Researcher: The target is a bacterial KTSC domain-containing protein with this sequence: MTNWTESPESSNITRFGYDEASQVLFVEFKNGSVYQYFDVPSTLFEQMKAAPSKGGFLAQNIKGTYRYART

The starting binder is an antibody Fv: VH: QVELVQSGAEVKKPGESLKISCKGSGYDFDIGILGWVRQAPGKGLEWMGIILPYSGDTRYSPSFQGQVTISADKSISTAYLQWSSLKASDTAMYYCATETLPGYAFDYWGQGTLVTVSS VL: DIALTQPASVSGSPGQSITISCTGTSSDVGAGFEVSWYQQHPGKAPKLMIYDVDLRASGVSNRFSGSKSGNTASLTISGLQAEDEADYYCSSWDRSLKVSVFGGGTKLTVL

In silico complex, binder last:
């Protein structure tokens, strides 16, 4: 089950969520697009929730590393 | 409004050092991956490398690894491209650009800095 | 330097459609959705037209569209206009090298 975390402070991420069963990270961007990042460990999701910059965390730890699909 | 403003044109001799700058405004500098792109006179675009301002981590094209240094100062929202010893073949237009969208697209570009290196 | 393969030039008449190809490898164009297209007029900085294979950047006309099949991405411009005359570059992230690469560029002439 995906529980969305709102990210009102982020300039490019509206909200993000994680499905532990499938290990999919969902990211909704301010432009309305939603991306699914596959095989993301739950520990990375927990770190993202605690990160001071969600966009910066995504860029450093997720983007370009995990394969993804658009919804 | 997102804006990238680059430092002015440079005329240098081979062997001299150089550091050019790119100042961002109108967005959260921390979230924008910032890259540098070279365009030699009459030639195409070449991806040089990026910096992740969040961590300061850099990645370089193999063609530019060890040839330039990319850095940033988040406190003034400014990125830099630096040479320790310029060559005549470094003569080119240099653009900075941001990647604020998914998929590594450069969505905003600076005006360019012309670097001329003549012997 | 290694570049994605684009035709050096294409041409079309006003009102026609043209397609510019961008061929890479299974590690870049073929690996994911990280393909973009840029327009560059003489003396100007490049402008993002298409990102993520087929999404138009803000303010870009719906005359511009993108697609991908295998290791080849395509930019299609319909209803060709004089102001479309420019250089066009594709770009792709390379998942093996962890860098991006540009195509060699295509000069579009509107006759």
């Amino acid at each position: 089950m995906t529980n969305w975390t709102e990210s009102p402070e982020s300039s490019n991420i509206t909200r993000f969520g994680y499905d532990e069963a499938s290990q999919v990270l969902f990211v909704e961007f301010k432009n309305g697009s939603v991306y699914q990042y596959f095989d993301v460990p739950s520990t990375l999701f927990e770190q993202m929730k605690a990160a001071p910059s969600k966009g910066g965390f995504l860029a450093q730890n997720i983007k370009g590393t995990y394969r993804y699909a658009r919804t | 409004q997102v804006e990238l403003v680059q430092s002015g044109a440079e005329v240098k001799k081979p062997g001299e050092s150089l550091k050019i700058s790119c100042k961002g405004s109108g967005y959260d500098f921390d979230i924008g991956i910032l890259g540098w792109v070279r365009q030699a006179p009459g030639k195409g675009l070449e991806w040089m490398g990026i910096i992740l301002p969040y961590s300061g981590d850099t990645r370089y094209s193999p063609s530019f690894q060890g040839q330039v240094t990319i850095s940033a100062d988040k406190s003034i929202s400014t990125a830099y491209l630096q040479w320790s010893s310029l060559k005549a073949s470094d003569t080119a237009m240099y653009y900075c650009a941001t990647e604020t969208l998914p998929g590594y697209a450069f969505d905003y570009w600076g005006q360019g800095t012309l670097v001329t290196v003549s012997s | 330097d290694i570049a994605l393969t684009q035709p050096a030039s294409v041409s079309g008449s006003p009102g026609q459609s043209i397609t510019i190809s961008c061929t890479g490898t299974s590690s870049d164009v073929g690996a994911g959705f990280e393909v973009s297209w840029y327009q560059q007029h003489p003396g100007k900085a490049p402008k993002l037209m298409i990102y993520d294979v087929d999404l138009r950047a803000s303010g870009v006309s719906n005359r511009f569209s993108g697609s991908k099949s295998g290791n080849t991405a395509s930019l299609t411009i319909s209803g060709l206009q004089a102001e479309d005359e420019a250089d066009y570059y594709c770009s792709s992230w390379d998942r093996s090298l962890k860098v991006s690469v540009f195509g060699g560029g295509t000069k579009l002439t509107v006759l």

Where does it sit?

Modeller: Every structure and change in binding here is computed rather than measured. Numbering runs sequentially along each chain. Heavy CDR-H1 lies by target N12 and G55, and CDR-H2 follows the target helix through Q60. CDR-H3 reaches target F29, Y35 and K63, with heavy E99 forming a salt bridge to that lysine. The light chain covers target G64, R67 and the strand residues Y35, Y68 and R70. Each variant is compared with the parent sequence, meaning the best design so far.

Researcher: What does light L55→I do?

Modeller: This CDR-L2 leucine rests against target R70. The variant ranks about level with the parent sequence and is not kept. Isoleucine touches the same arginine, suggesting that the branching of the side chain matters little here.

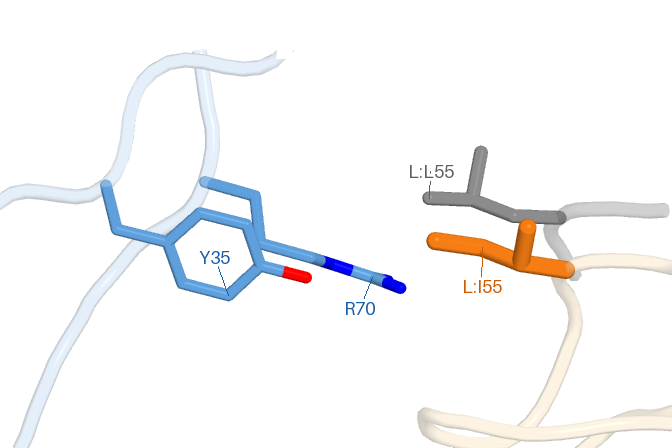
Light L55→I near target Y35 and R70, with the old side chain gray, the new one orange and target residues blue. Throughout, dashed lines are the polar contacts of just the one model drawn; only those that persist from model to model count as bonds in the text.

Researcher: And heavy Y104→F?

Modeller: The CDR-H3 tyrosine lies against target K63 and G64 and hydrogen-bonds to the K63 backbone. The modelled interaction is essentially unchanged, so tyrosine stays. Phenylalanine keeps the packing without the bond, while light R95 shifts from target R67 to the backbone of G64 and T65. The hydroxyl appears dispensable.

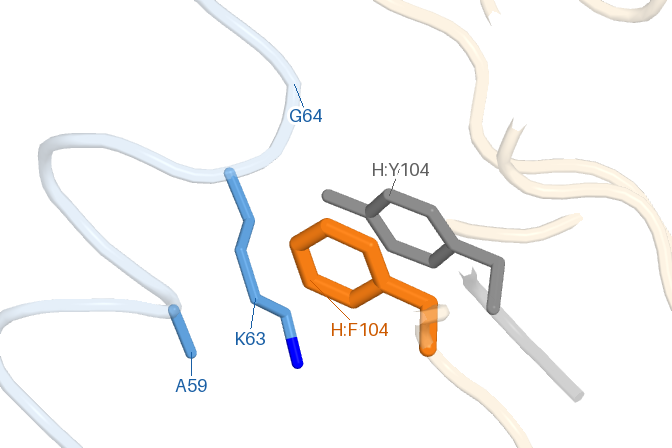
Heavy Y104→F beside target A59, K63 and G64.

Researcher: What about heavy Y54→R?

Modeller: This CDR-H2 ring covers target S53 and the helix residues G56, F57 and Q60. Arginine underperforms in silico and is dropped. Its placement is too uncertain to read contacts from, but a flexible, charged side chain may be a poor substitute for a broad ring lying over a helix glycine.

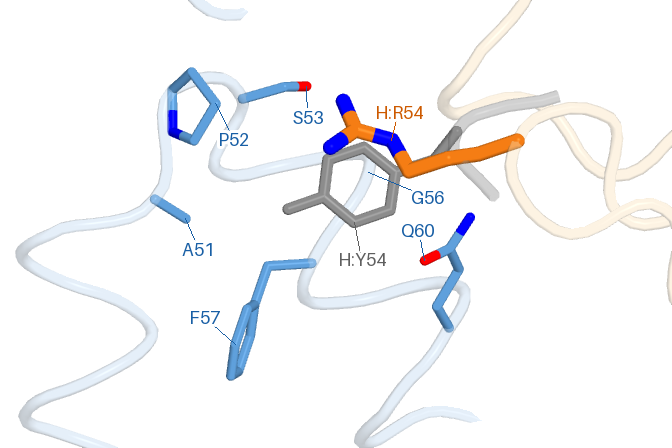
Heavy Y54→R with target S53, G56, F57 and Q60.

Researcher: How does light L55→Q fare?

Modeller: It replaces the leucine on target R70 with a polar residue. There is no clear predicted gain or loss, and leucine remains. Glutamine also leans on R70, so this contact does not seem to require a hydrophobic side chain.

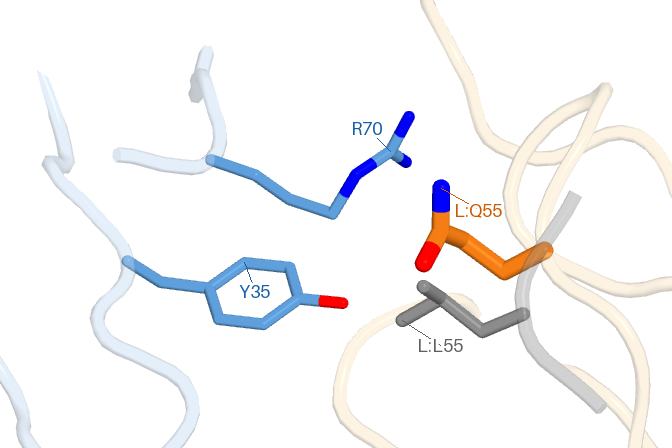
Light L55→Q next to target Y35 and R70.

Researcher: What happens with light D52→F and D54→W together?

Modeller: Both CDR-L2 aspartates form salt bridges with target R70, and light D52 also hydrogen-bonds to target Y35 and Y68. The pair ranks lower and is set aside. No reliable structure emerges. Bulky aromatics cannot supply those salt bridges, which is a plausible cause, though the effect cannot be divided between the mutations.

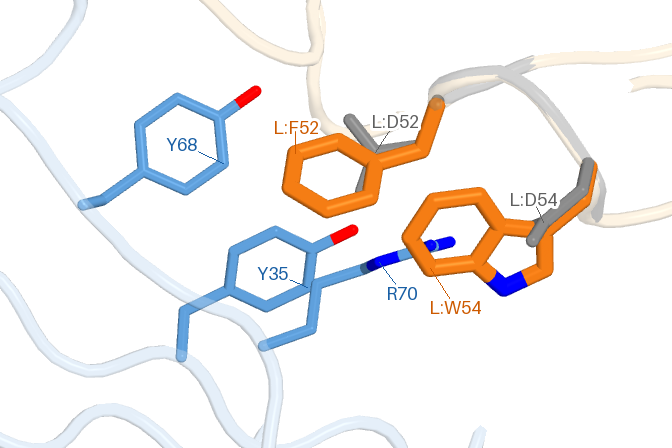
Light D52→F and D54→W laid onto the parent's pose, with target Y35, Y68 and R70.

Researcher: And heavy P102→F?

Modeller: This CDR-H3 proline nestles against target F29 and Y35. The result is a predicted loss, so proline stays. The variant cannot be placed with confidence. Phenylalanine may be too large for the spot, or the loop may depend on the backbone restraint that proline provides.

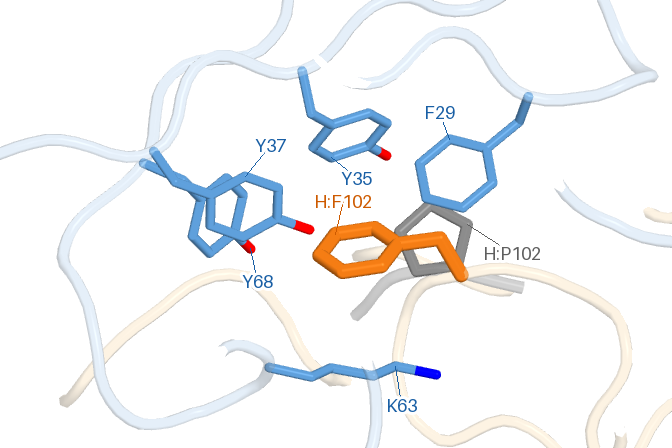
Heavy P102→F among target F29, Y35, Y37, K63 and Y68.

Researcher: What does heavy S55→T do?

Modeller: The serine, in CDR-H2, touches Q60 on the target helix. Threonine ranks worse and is not carried forward. Its extra methyl group might crowd the site or disturb the loop, but without a dependable pose the contacts do not explain the result.

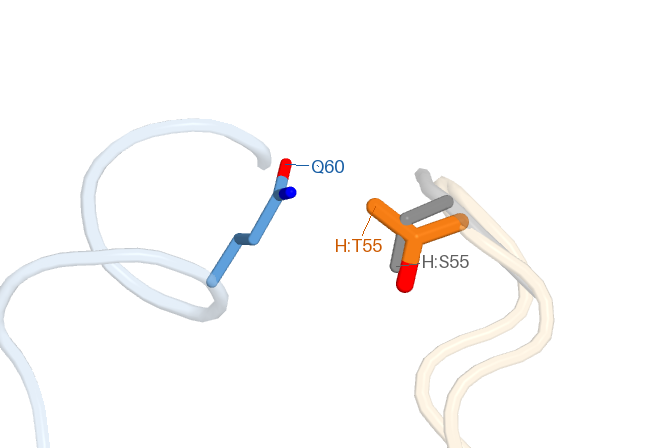
Heavy S55→T beside target Q60.

Researcher: How about heavy D30→K?

Modeller: This CDR-H1 aspartate only grazes target S53 and G56. The modelled interaction gets weaker, and aspartate is retained. The new arrangement is uncertain, and such faint starting contacts hardly account for the loss. Aspartate might help indirectly, through its charge or by shaping the loop.

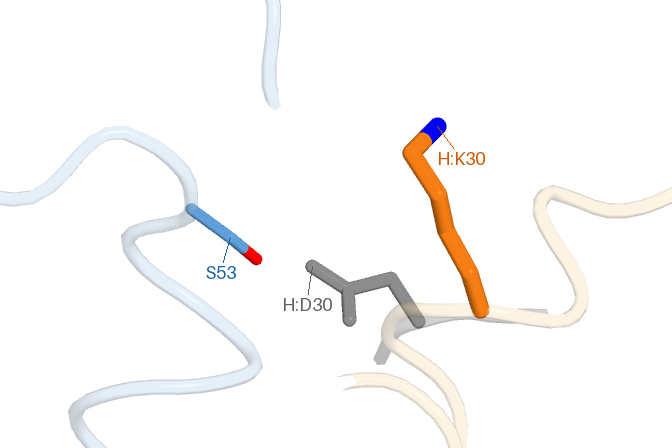
Heavy D30→K superimposed on the parent's pose, near target S53.

Researcher: And light D52→K?

Modeller: That is the aspartate linking target Y35, Y68 and R70. The variant underperforms the parent sequence in silico and is discarded. There is no trustworthy geometry for it, but lysine would bring a positive charge up to an arginine. Along with the aromatic pair, this suggests that the site favors a short acidic residue.

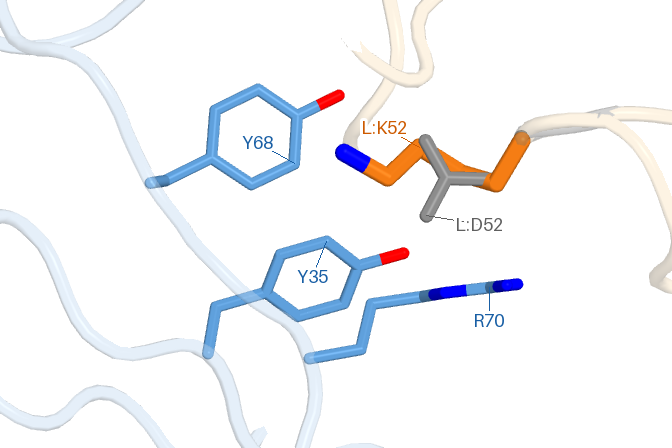
Light D52→K laid onto the parent's pose, with target Y35, Y68 and R70.

Researcher: What comes of heavy I31→M?

Modeller: The CDR-H1 isoleucine sits against N12 in a target loop and G55 near the start of the helix. The ranking hardly moves, so the parent sequence stands. Methionine keeps both contacts and extends to target F29, but extra hydrophobic reach apparently adds little.

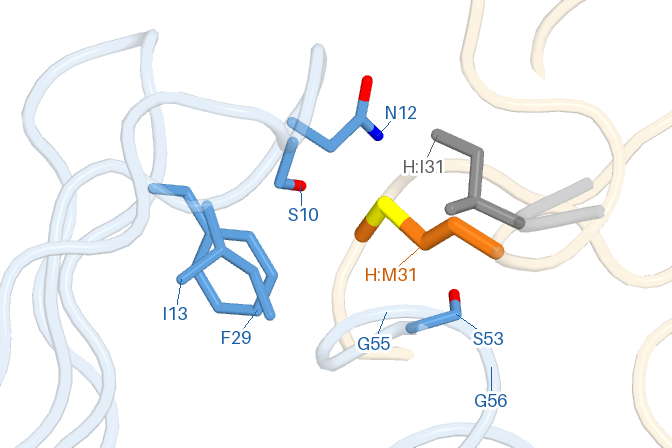
Heavy I31→M with target S10, N12, F29, S53 and G55.

Researcher: And heavy L52→Y?

Modeller: This CDR-H2 leucine contacts target Q60. Tyrosine ranks higher, and the variant becomes the parent sequence. The ring spans target A59 as well as Q60, so broader coverage of the helix is a likely reason. Elsewhere, heavy D28 comes against target S11, and the heavy G103 backbone hydrogen-bonds to target K63.

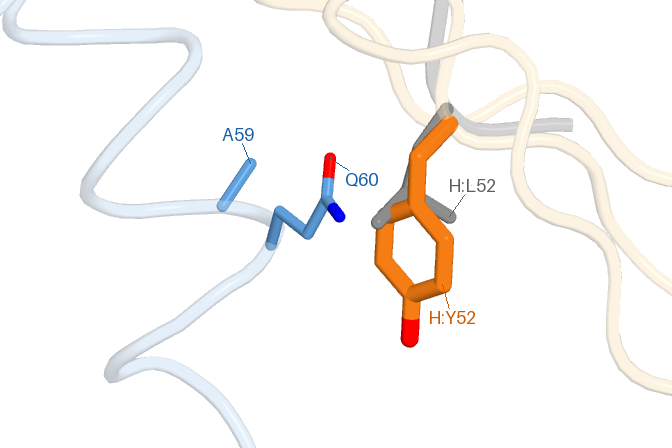
Heavy L52→Y against target A59 and Q60.

Researcher: What about heavy I31→D?

Modeller: It puts a charge in place of the isoleucine touching target N12 and G55. The predicted gain is large, and the mutation joins heavy Y52 in the parent sequence. Aspartate hydrogen-bonds to the side chains of target S10 and S53 and to the backbone of S11, N12 and G55.

Serine hydroxyls and the free backbone NH groups of loops and helix starts are good donors for a carboxylate. Isoleucine and methionine can occupy this space but cannot form such a network, which probably explains the difference.

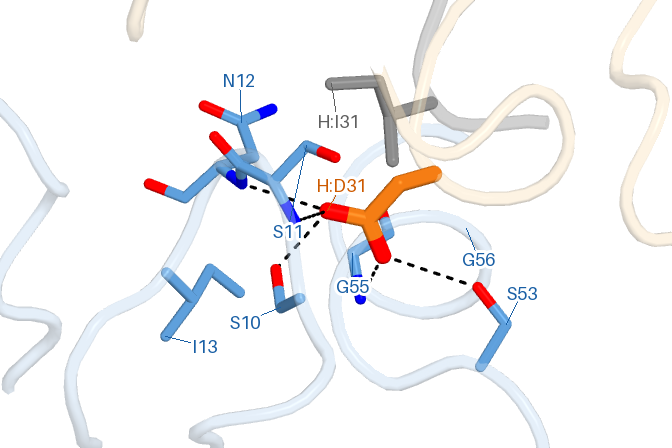
Heavy I31→D among target S10, S11, N12, S53 and G55.

Researcher: How do heavy D28→N and T100→L fare together?

Modeller: Heavy D28, in CDR-H1, bonds to target S11 through its own backbone, while heavy T100, in CDR-H3, just brushes target N12. The variant outperforms the parent sequence in silico, and both mutations are kept. Asparagine preserves the backbone bond. Leucine settles against target N12, and its backbone hydrogen-bonds to that residue. Nearby, heavy D31 gains packing with target S11 but loses its bond to S10. The closer fit at target N12 may be responsible, though neither mutation is assessed alone.

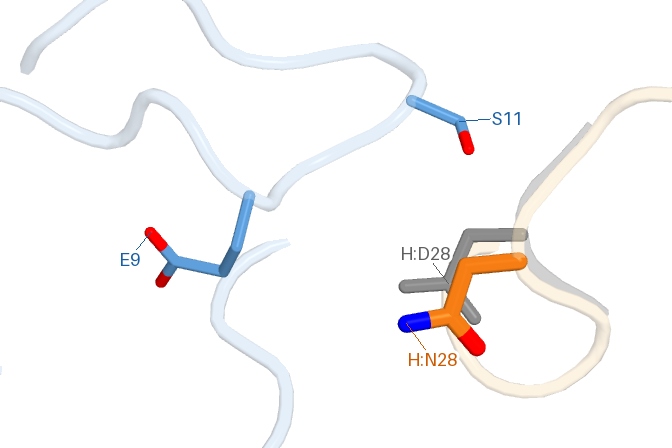
Heavy D28→N near target E9 and S11.

Researcher: And heavy Y104→P?

Modeller: The tyrosine still lies along target K63 and G64 and bonds to the K63 backbone. The two sequences rank about equally, so the parent sequence is unchanged. Proline gives up those contacts and merely skims target Y68, and heavy G103 loses its bond to target K63. Even the ring seems dispensable, although the contacts do not explain why these losses cost so little.

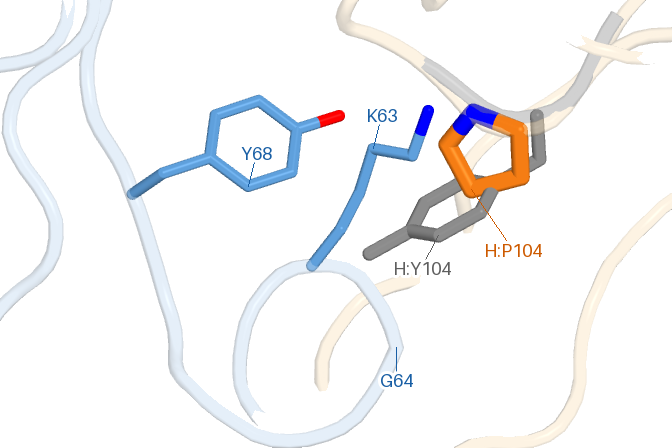
Heavy Y104→P with target K63, G64 and Y68.

Researcher: What does heavy D30→Y do?

Modeller: In the current parent sequence, the backbone of this aspartate hydrogen-bonds to target S53 and to the backbone of target G56. The modelled interaction gets weaker with tyrosine, which is not adopted. The S53 bond survives, but the G56 bond goes. Since lysine also ranks lower here, aspartate may help hold the loop in position against the helix.

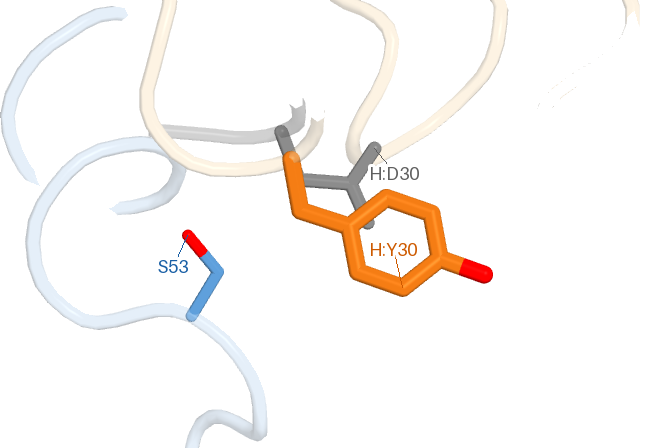
Heavy D30→Y beside target S53.

Researcher: What about heavy P102→A with light A31→G?

Modeller: The proline touches target F29 and Y35, whereas the CDR-L1 alanine has no lasting contact with the target. This variant ranks worse, and neither mutation is kept. Heavy A102 holds on to target Y35 but loses F29, and the light G31 backbone bonds to target R67. The salt bridge from light D52 to target R70 disappears, as does the bond from heavy G103 to target K63. A need for proline would fit the phenylalanine result too, but the glycine could also contribute.

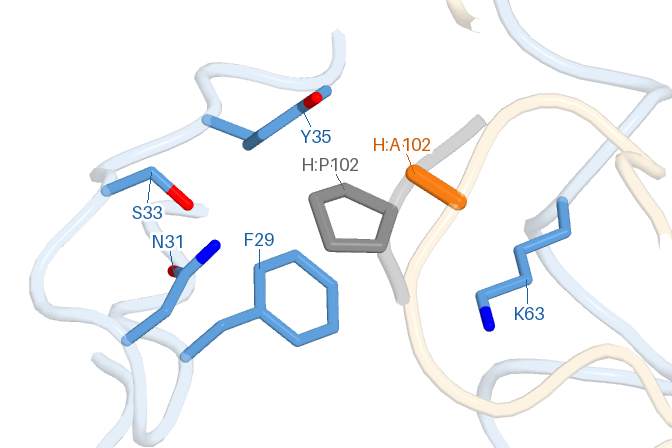
Heavy P102→A near target F29, N31, S33, Y35 and K63.

Researcher: Which design ranks highest overall?

Modeller: The one carrying heavy D28→N, I31→D, L52→Y and T100→L, with the light chain unchanged. It ranks far better than the start, and its interface is predicted with confidence. Its sequence is: VH: QVELVQSGAEVKKPGESLKISCKGSGYNFDDGILGWVRQAPGKGLEWMGIIYPYSGDTRYSPSFQGQVTISADKSISTAYLQWSSLKASDTAMYYCATELLPGYAFDYWGQGTLVTVSS VL: DIALTQPASVSGSPGQSITISCTGTSSDVGAGFEVSWYQQHPGKAPKLMIYDVDLRASGVSNRFSGSKSGNTASLTISGLQAEDEADYYCSSWDRSLKVSVFGGGTKLTVL

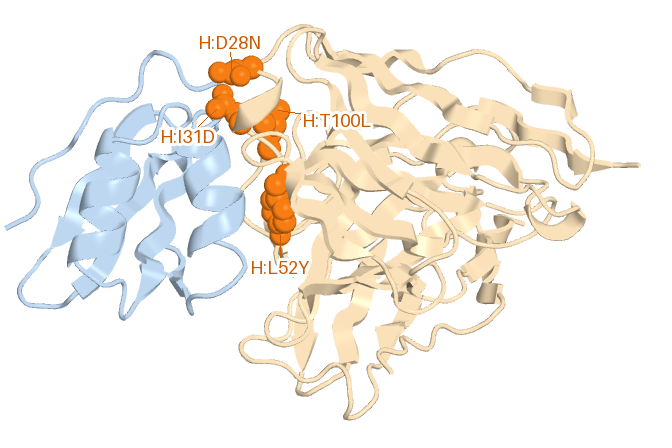
The whole final complex, with the target pale blue, the binder pale orange and side chains that differ from the start as orange spheres.

Researcher: What does this target want from a binder?

Modeller: The predictions favor acidic side chains at its polar and basic sites. Heavy D31 accepts hydrogen bonds around target S11 and S53, where isoleucine or methionine offers only packing. Light D52 and D54 pair with target R70, and light D52 also bonds to target Y35 and Y68. Heavy E99 pairs with target K63, though no variant probes it.

Along the target helix, they favor tyrosines at heavy 52 and 54, with a small serine at heavy 55. Proline at heavy 102 suits target F29 and Y35, and aspartate is preferred at heavy 30 even though its bonds run through the backbone. Heavy N28 and L100 are supported only as a pair.

Light 55 and heavy 104 tolerate the substitutions tried, without a predicted gain. The changes to avoid, by these predictions, are lysine at light 52, aromatics replacing both CDR-L2 aspartates, lysine or tyrosine at heavy 30, arginine at heavy 54, threonine at heavy 55, and giving up the proline at heavy 102.